The target is acyl carrier protein: MNQEIFEKVKKIVVEQLEVDPDKVTPDATFAEDLGADSLDTVELVMALEEEFDIEIPDEVAETIDTVGKAVEHIESK

The starting nanobody, numbered sequentially along the chain: QVQLVESGGGLVQAGGSLRLSCAASGFTVINYIMRWYRQAPGKEREWVAAISRNSGRAYYADSVKGRFTISRDNAKNTVYLQMNSLKPEDTAVYYCNVRLRDDYGELRHYWGQGTQVTVSA

None of these binders has been made or tested; all structures and binding effects are predictions.

## Mutant 1: D103E

D103E, in the binder's CDR3, is predicted to be neutral. Neither Asp103 nor the longer Glu103 keeps a steady contact with the target, so the extra methylene seems to have nothing to reach. The starting design remains the baseline.

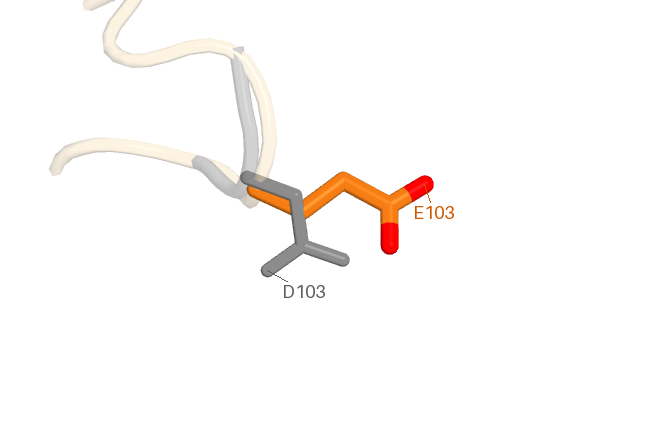
D103E, with the old side chain gray and the new one orange; target residues, blue elsewhere, are too distant to appear. These views use one predicted model apiece and draw its polar contacts as dashes; the text goes by what most predictions agree on, which may be fewer bonds.

## Mutant 2: L107G

With L107G, also in CDR3, the design ranks far worse. Leu107 rests against target Glu50, and without it the model cannot place the binder confidently. Glycine removes that packing surface and may also loosen the loop.

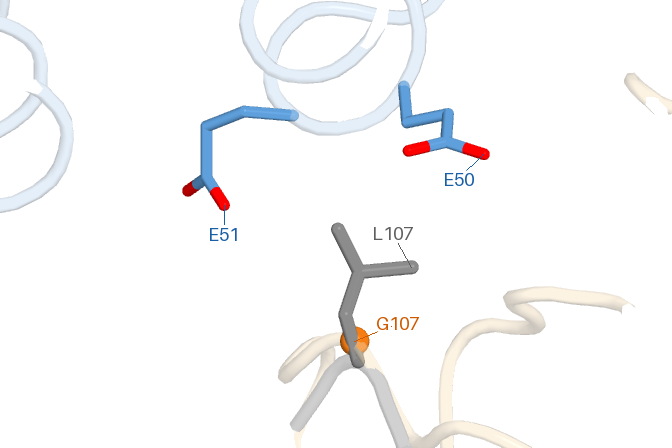
L107G overlaid on the baseline pose, near target Glu50 and Glu51.

## Mutant 3: A50V/L107G

A50V/L107G is predicted to be deleterious. In the baseline, Ala50 of CDR2 touches target Met46 and Leu107 touches target Glu50. The mutant has no reliable pose, so although the setback is smaller than with L107G alone, no contact shows what valine contributes.

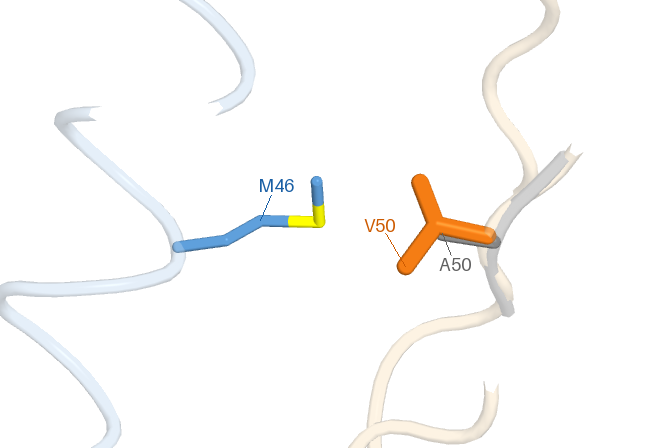
A50V overlaid on the baseline pose, beside target Met46.

## Mutant 4: R35Y

R35Y in CDR1 makes the nanobody far less likely to bind, by the model. Arg35 forms a salt bridge with target Glu50, whereas the tyrosine version finds no convincing docked position. Losing the positive charge opposite that carboxylate is a likely cause.

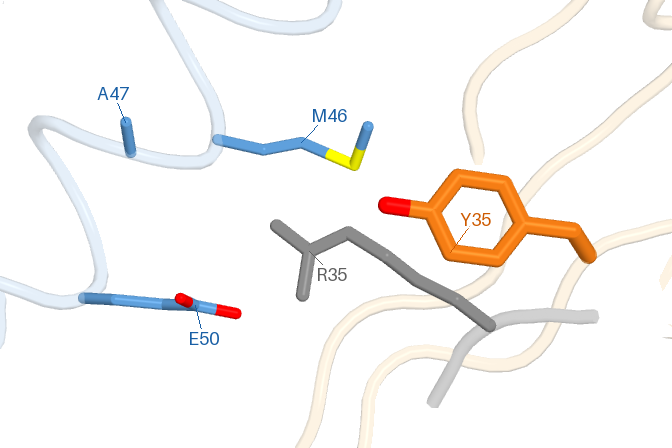
R35Y with target Met46, Ala47 and Glu50.

## Mutant 5: R101Y

The CDR3 mutation R101Y ranks worse. Both Arg101 and Tyr101 hydrogen-bond to the backbone of target Glu51, so the contacts do not explain the drop. Arginine's charge may simply suit these acidic surroundings better.

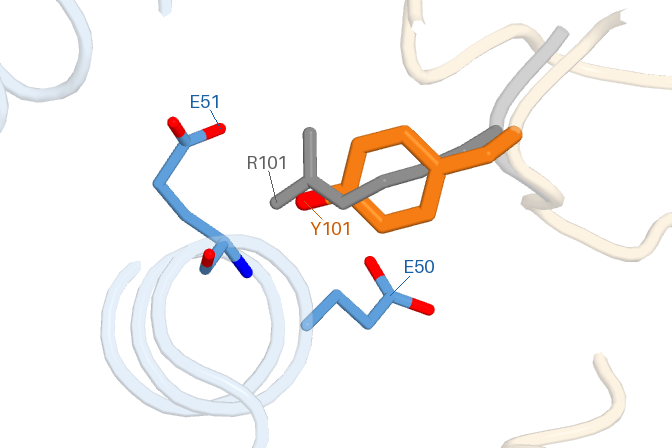
R101Y beside target Glu50 and Glu51.

## Mutant 6: I33V/N54G

The modelled interface deteriorates with I33V/N54G. Ile33 in CDR1 lies against target Met46 and Glu50, while Asn54 in CDR2 touches and hydrogen-bonds to target Glu55. Trimming both leaves the pose uncertain, and the cost cannot be assigned to either alone.

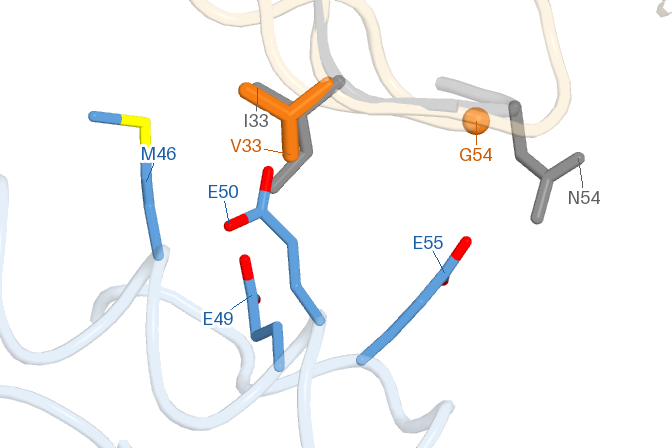
I33V and N54G with target Met46, Glu49, Glu50 and Glu55.

## Mutant 7: S52E/R108Q

S52E/R108Q is predicted to be beneficial and becomes the baseline. Ser52 in CDR2 has no lasting target contact, and neither does Arg108 or Gln108 in CDR3. The new Glu52 sits near target Glu49 and Glu55, which would ordinarily be repulsive. Meanwhile, target Asp53 switches its salt bridge from binder Arg53 to Arg101. These contacts offer no clear reason for the gain, and neither mutation can take sole credit.

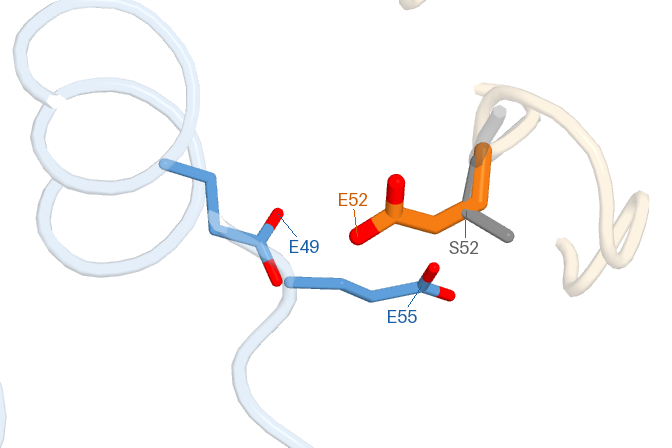
S52E near target Glu49 and Glu55.

## Mutant 8: R35N

R35N ranks far below the new baseline. Asparagine cannot reproduce the salt bridge from Arg35 to target Glu50, and no dependable pose emerges. With both a large and a small neutral replacement faring badly, the position probably needs arginine's charge and reach.

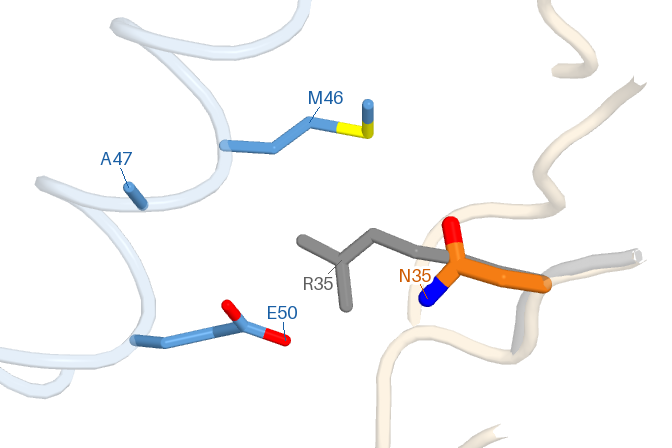
R35N overlaid on the baseline pose, with target Met46, Ala47 and Glu50.

## Mutant 9: L107G

On this background, L107G is again predicted to be very harmful. Leu107 now lies against target Glu50 and Glu51, and glycine once more leaves the binder without a settled placement. Glutamate has a nonpolar stem beneath its charge, and covering it may be leucine's job.

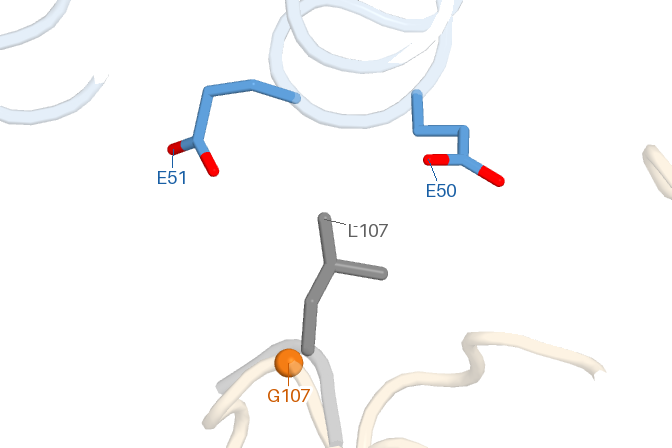
L107G superimposed on the baseline pose, beside target Glu50 and Glu51.

## Mutant 10: E52Y

E52Y leaves the design less likely to bind, by the model. Tyr52 removes the like-charge pairing with target Glu49 and Glu55, touches target Met46 and Glu49, and hydrogen-bonds to the latter. However, binder Arg57 loses its packing and salt bridge with target Asp58, and binder Arg101 loses its bridge to target Asp53. Those losses plausibly outweigh the local gains.

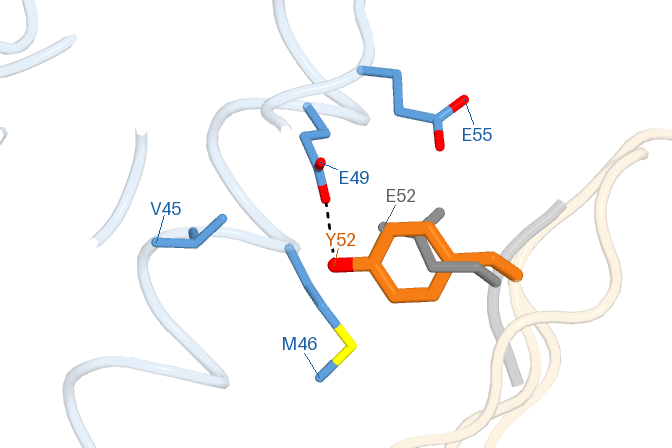
E52Y among target Val45, Met46, Glu49 and Glu55.

## Mutant 11: Y59R

The modelled interface improves with Y59R in CDR2, and the mutation is carried forward. Tyr59 touches target Val42 and hydrogen-bonds to target Asp58. Arg59 instead forms salt bridges with target Glu49 and Asp58 and a hydrogen bond to the backbone of target Ile56. A long, positive donor appears well matched to this cluster of oxygens.

Elsewhere, binder Arg35 settles against target Met46, and target Asp53 returns from binder Arg101 to Arg53.

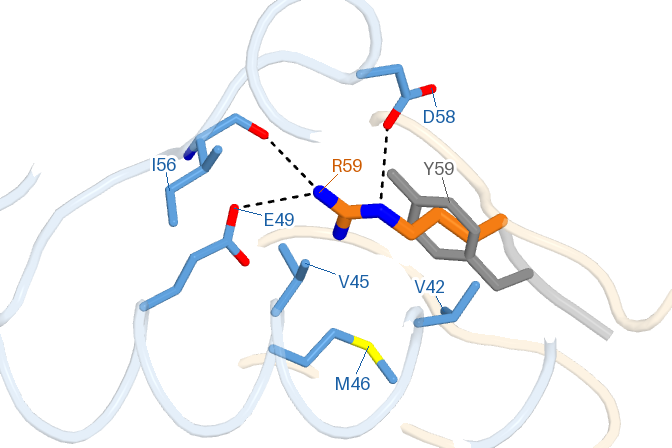
Y59R with target residues including Val42, Glu49, Ile56 and Asp58.

## Mutant 12: R99K

R99K in CDR3 is predicted to be strongly deleterious. Lys99 keeps both the packing and the salt bridge that Arg99 makes with target Glu50, so local contacts do not account for it. Further away, binder Arg35 leaves target Met46 and binder Arg59 loses its bond to the target Ile56 backbone. The shorter lysine may shift how the nanobody sits.

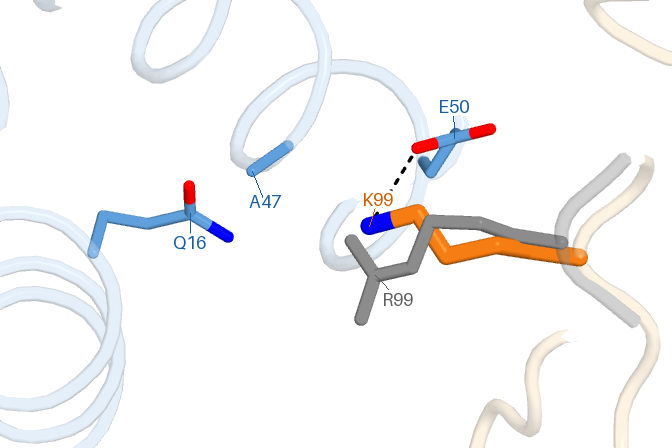
R99K near target Gln16, Ala47 and Glu50.

## Mutant 13: I33N/R101G

I33N/R101G ranks much worse. Asn33 retains isoleucine's contacts with target Met46 and Glu50 and adds a hydrogen bond to Glu50. Gly101 gives up arginine's bonds to the backbone of target Glu50 and Glu51. Binder Arg35 gains a salt bridge to target Glu43, but framework Trp47 comes off target Met46. Either a polar group beside methionine or the lost CDR3 anchor could be responsible.

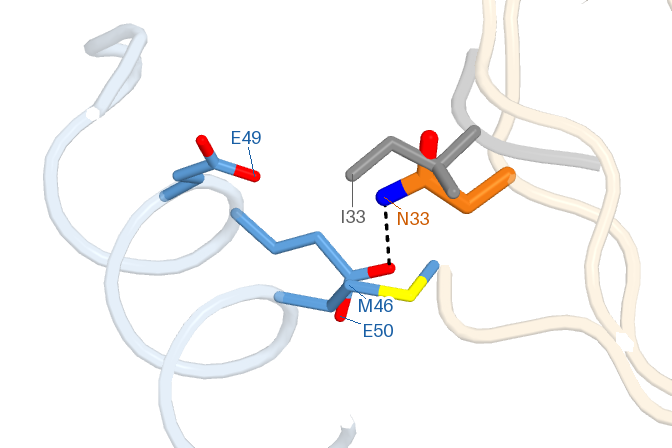
I33N with target Met46, Glu49 and Glu50.

## Mutant 14: R59N

With R59N, the modelled interface deteriorates sharply. Asn59 only touches target Val42, forfeiting arginine's salt bridges to target Glu49 and Asp58 and its backbone bond to Ile56. Binder Glu106 also loses its bridge to target Lys11. This supports the idea that length and positive charge matter here.

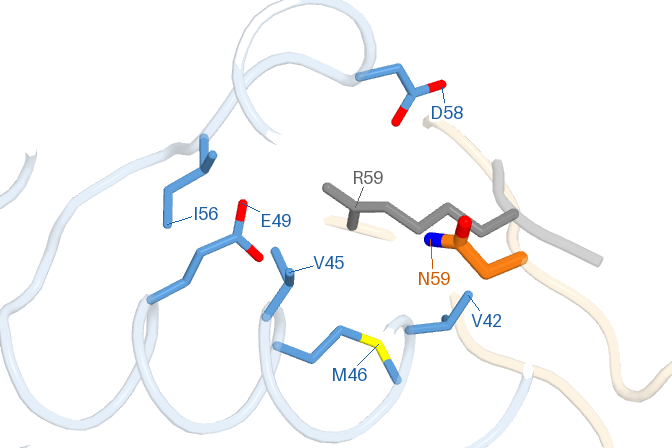
R59N with target residues including Val42, Glu49, Ile56 and Asp58.

## Mutant 15: R53N

R53N in CDR2 is predicted to be harmful. Arg53 hydrogen-bonds to the backbone of target Glu49 and Ile54 and pairs with target Asp53. Asn53 holds no steady contact, presumably because it is short and uncharged. The link from binder Glu106 to target Lys11 disappears too.

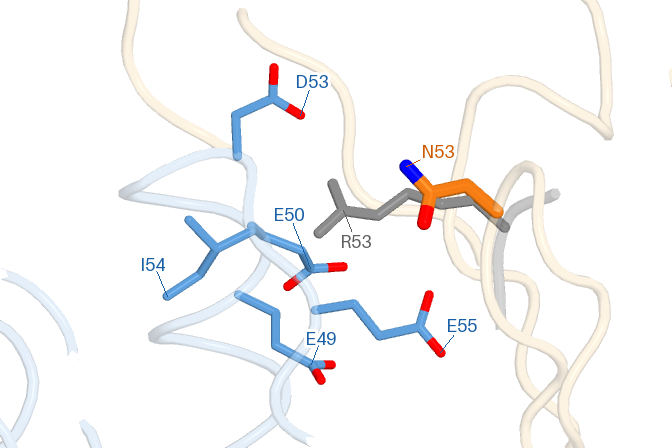
R53N facing target Glu49, Glu50, Asp53, Ile54 and Glu55.

## Mutant 16: I33Y

By the model, I33Y is less likely to bind than the baseline. Tyr33 still covers target Met46 and Glu50 and adds a hydrogen bond to target Glu49. Yet binder Arg35, Ser55 and Arg57 lose contacts with target Met46, Glu55 and Ile56, respectively. The larger ring may displace its neighbours.

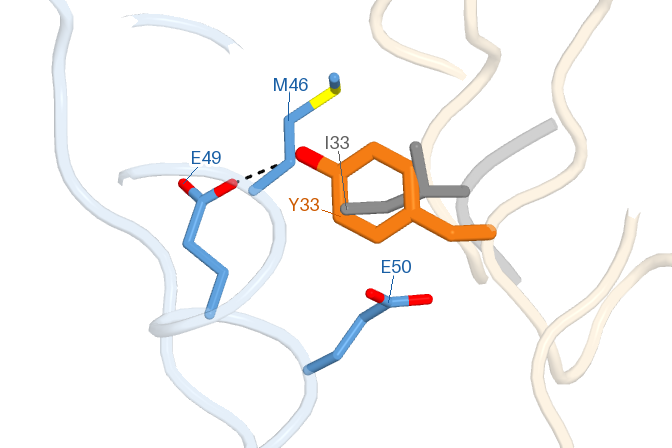
I33Y beside target Met46, Glu49 and Glu50.

## Mutant 17: E52T/R101K

E52T/R101K ranks far worse. Thr52 avoids glutamate's like-charge neighbours but loses its packing against target Glu55. Lys101 keeps the backbone bond to target Glu51 and drops the one to Glu50, while binder Arg57 releases the backbone of target Ile56. New packing by binder Arg53 and Arg59 apparently fails to compensate, and the two mutations' effects cannot be separated.

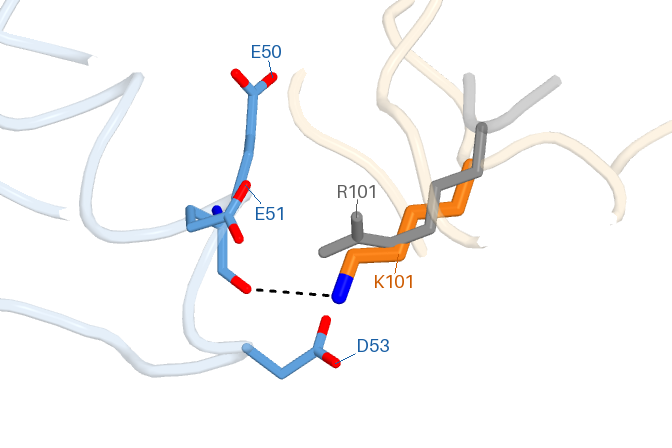
R101K near target Glu50, Glu51 and Asp53.

## Mutant 18: L107F

L107F is predicted to be helpful and joins the baseline. Phe107 lies against target Glu50 just as leucine does, and binder Arg101 loses its bond to that residue's backbone. The contacts leave the gain unexplained, though a broad ring may cover the glutamate stem better, consistent with glycine's poor showing.

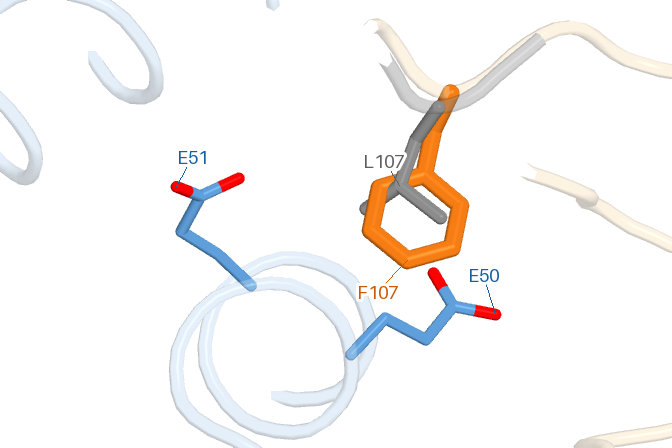
L107F beside target Glu50 and Glu51.

## What this target wants

The best design carries S52E/Y59R/L107F/R108Q, ranks far better than the start and has a confidently predicted interface: QVQLVESGGGLVQAGGSLRLSCAASGFTVINYIMRWYRQAPGKEREWVAAIERNSGRARYADSVKGRFTISRDNAKNTVYLQMNSLKPEDTAVYYCNVRLRDDYGEFQHYWGQGTQVTVSA

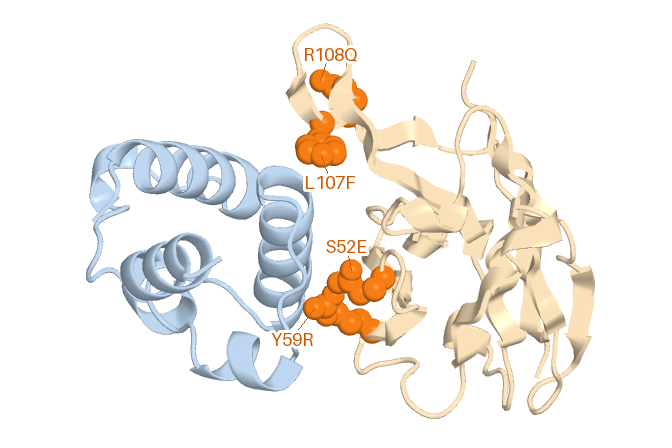
The final complex, with the target pale blue, the binder pale orange and the mutated side chains as orange spheres.

The predictions favor arginines arranged around a small hydrophobic centre. That centre is target Met46, covered by binder Ile33, Trp47 and Ala50, with Trp47 extending to target Leu39 and Val42. At position 33, isoleucine is preferred to the bulkier tyrosine.

Around target Glu50 and Glu51, the model favors binder Arg35 and Arg99 for salt bridges, Arg101 for backbone hydrogen bonding, and a large hydrophobic residue at 107, with phenylalanine the best tried. Across target Glu49, Asp53, Glu55 and Asp58, binder Arg53, Arg57 and Arg59 reach both carboxylates and backbone. Binder Glu52 is worth keeping despite its charge, though its role is unclear.

The predictions argue against glycine at 107, against neutral replacements for the interface arginines, and against assuming lysine can stand in for Arg99. They also disfavor adding a local hydrogen bond when contacts elsewhere are lost in exchange.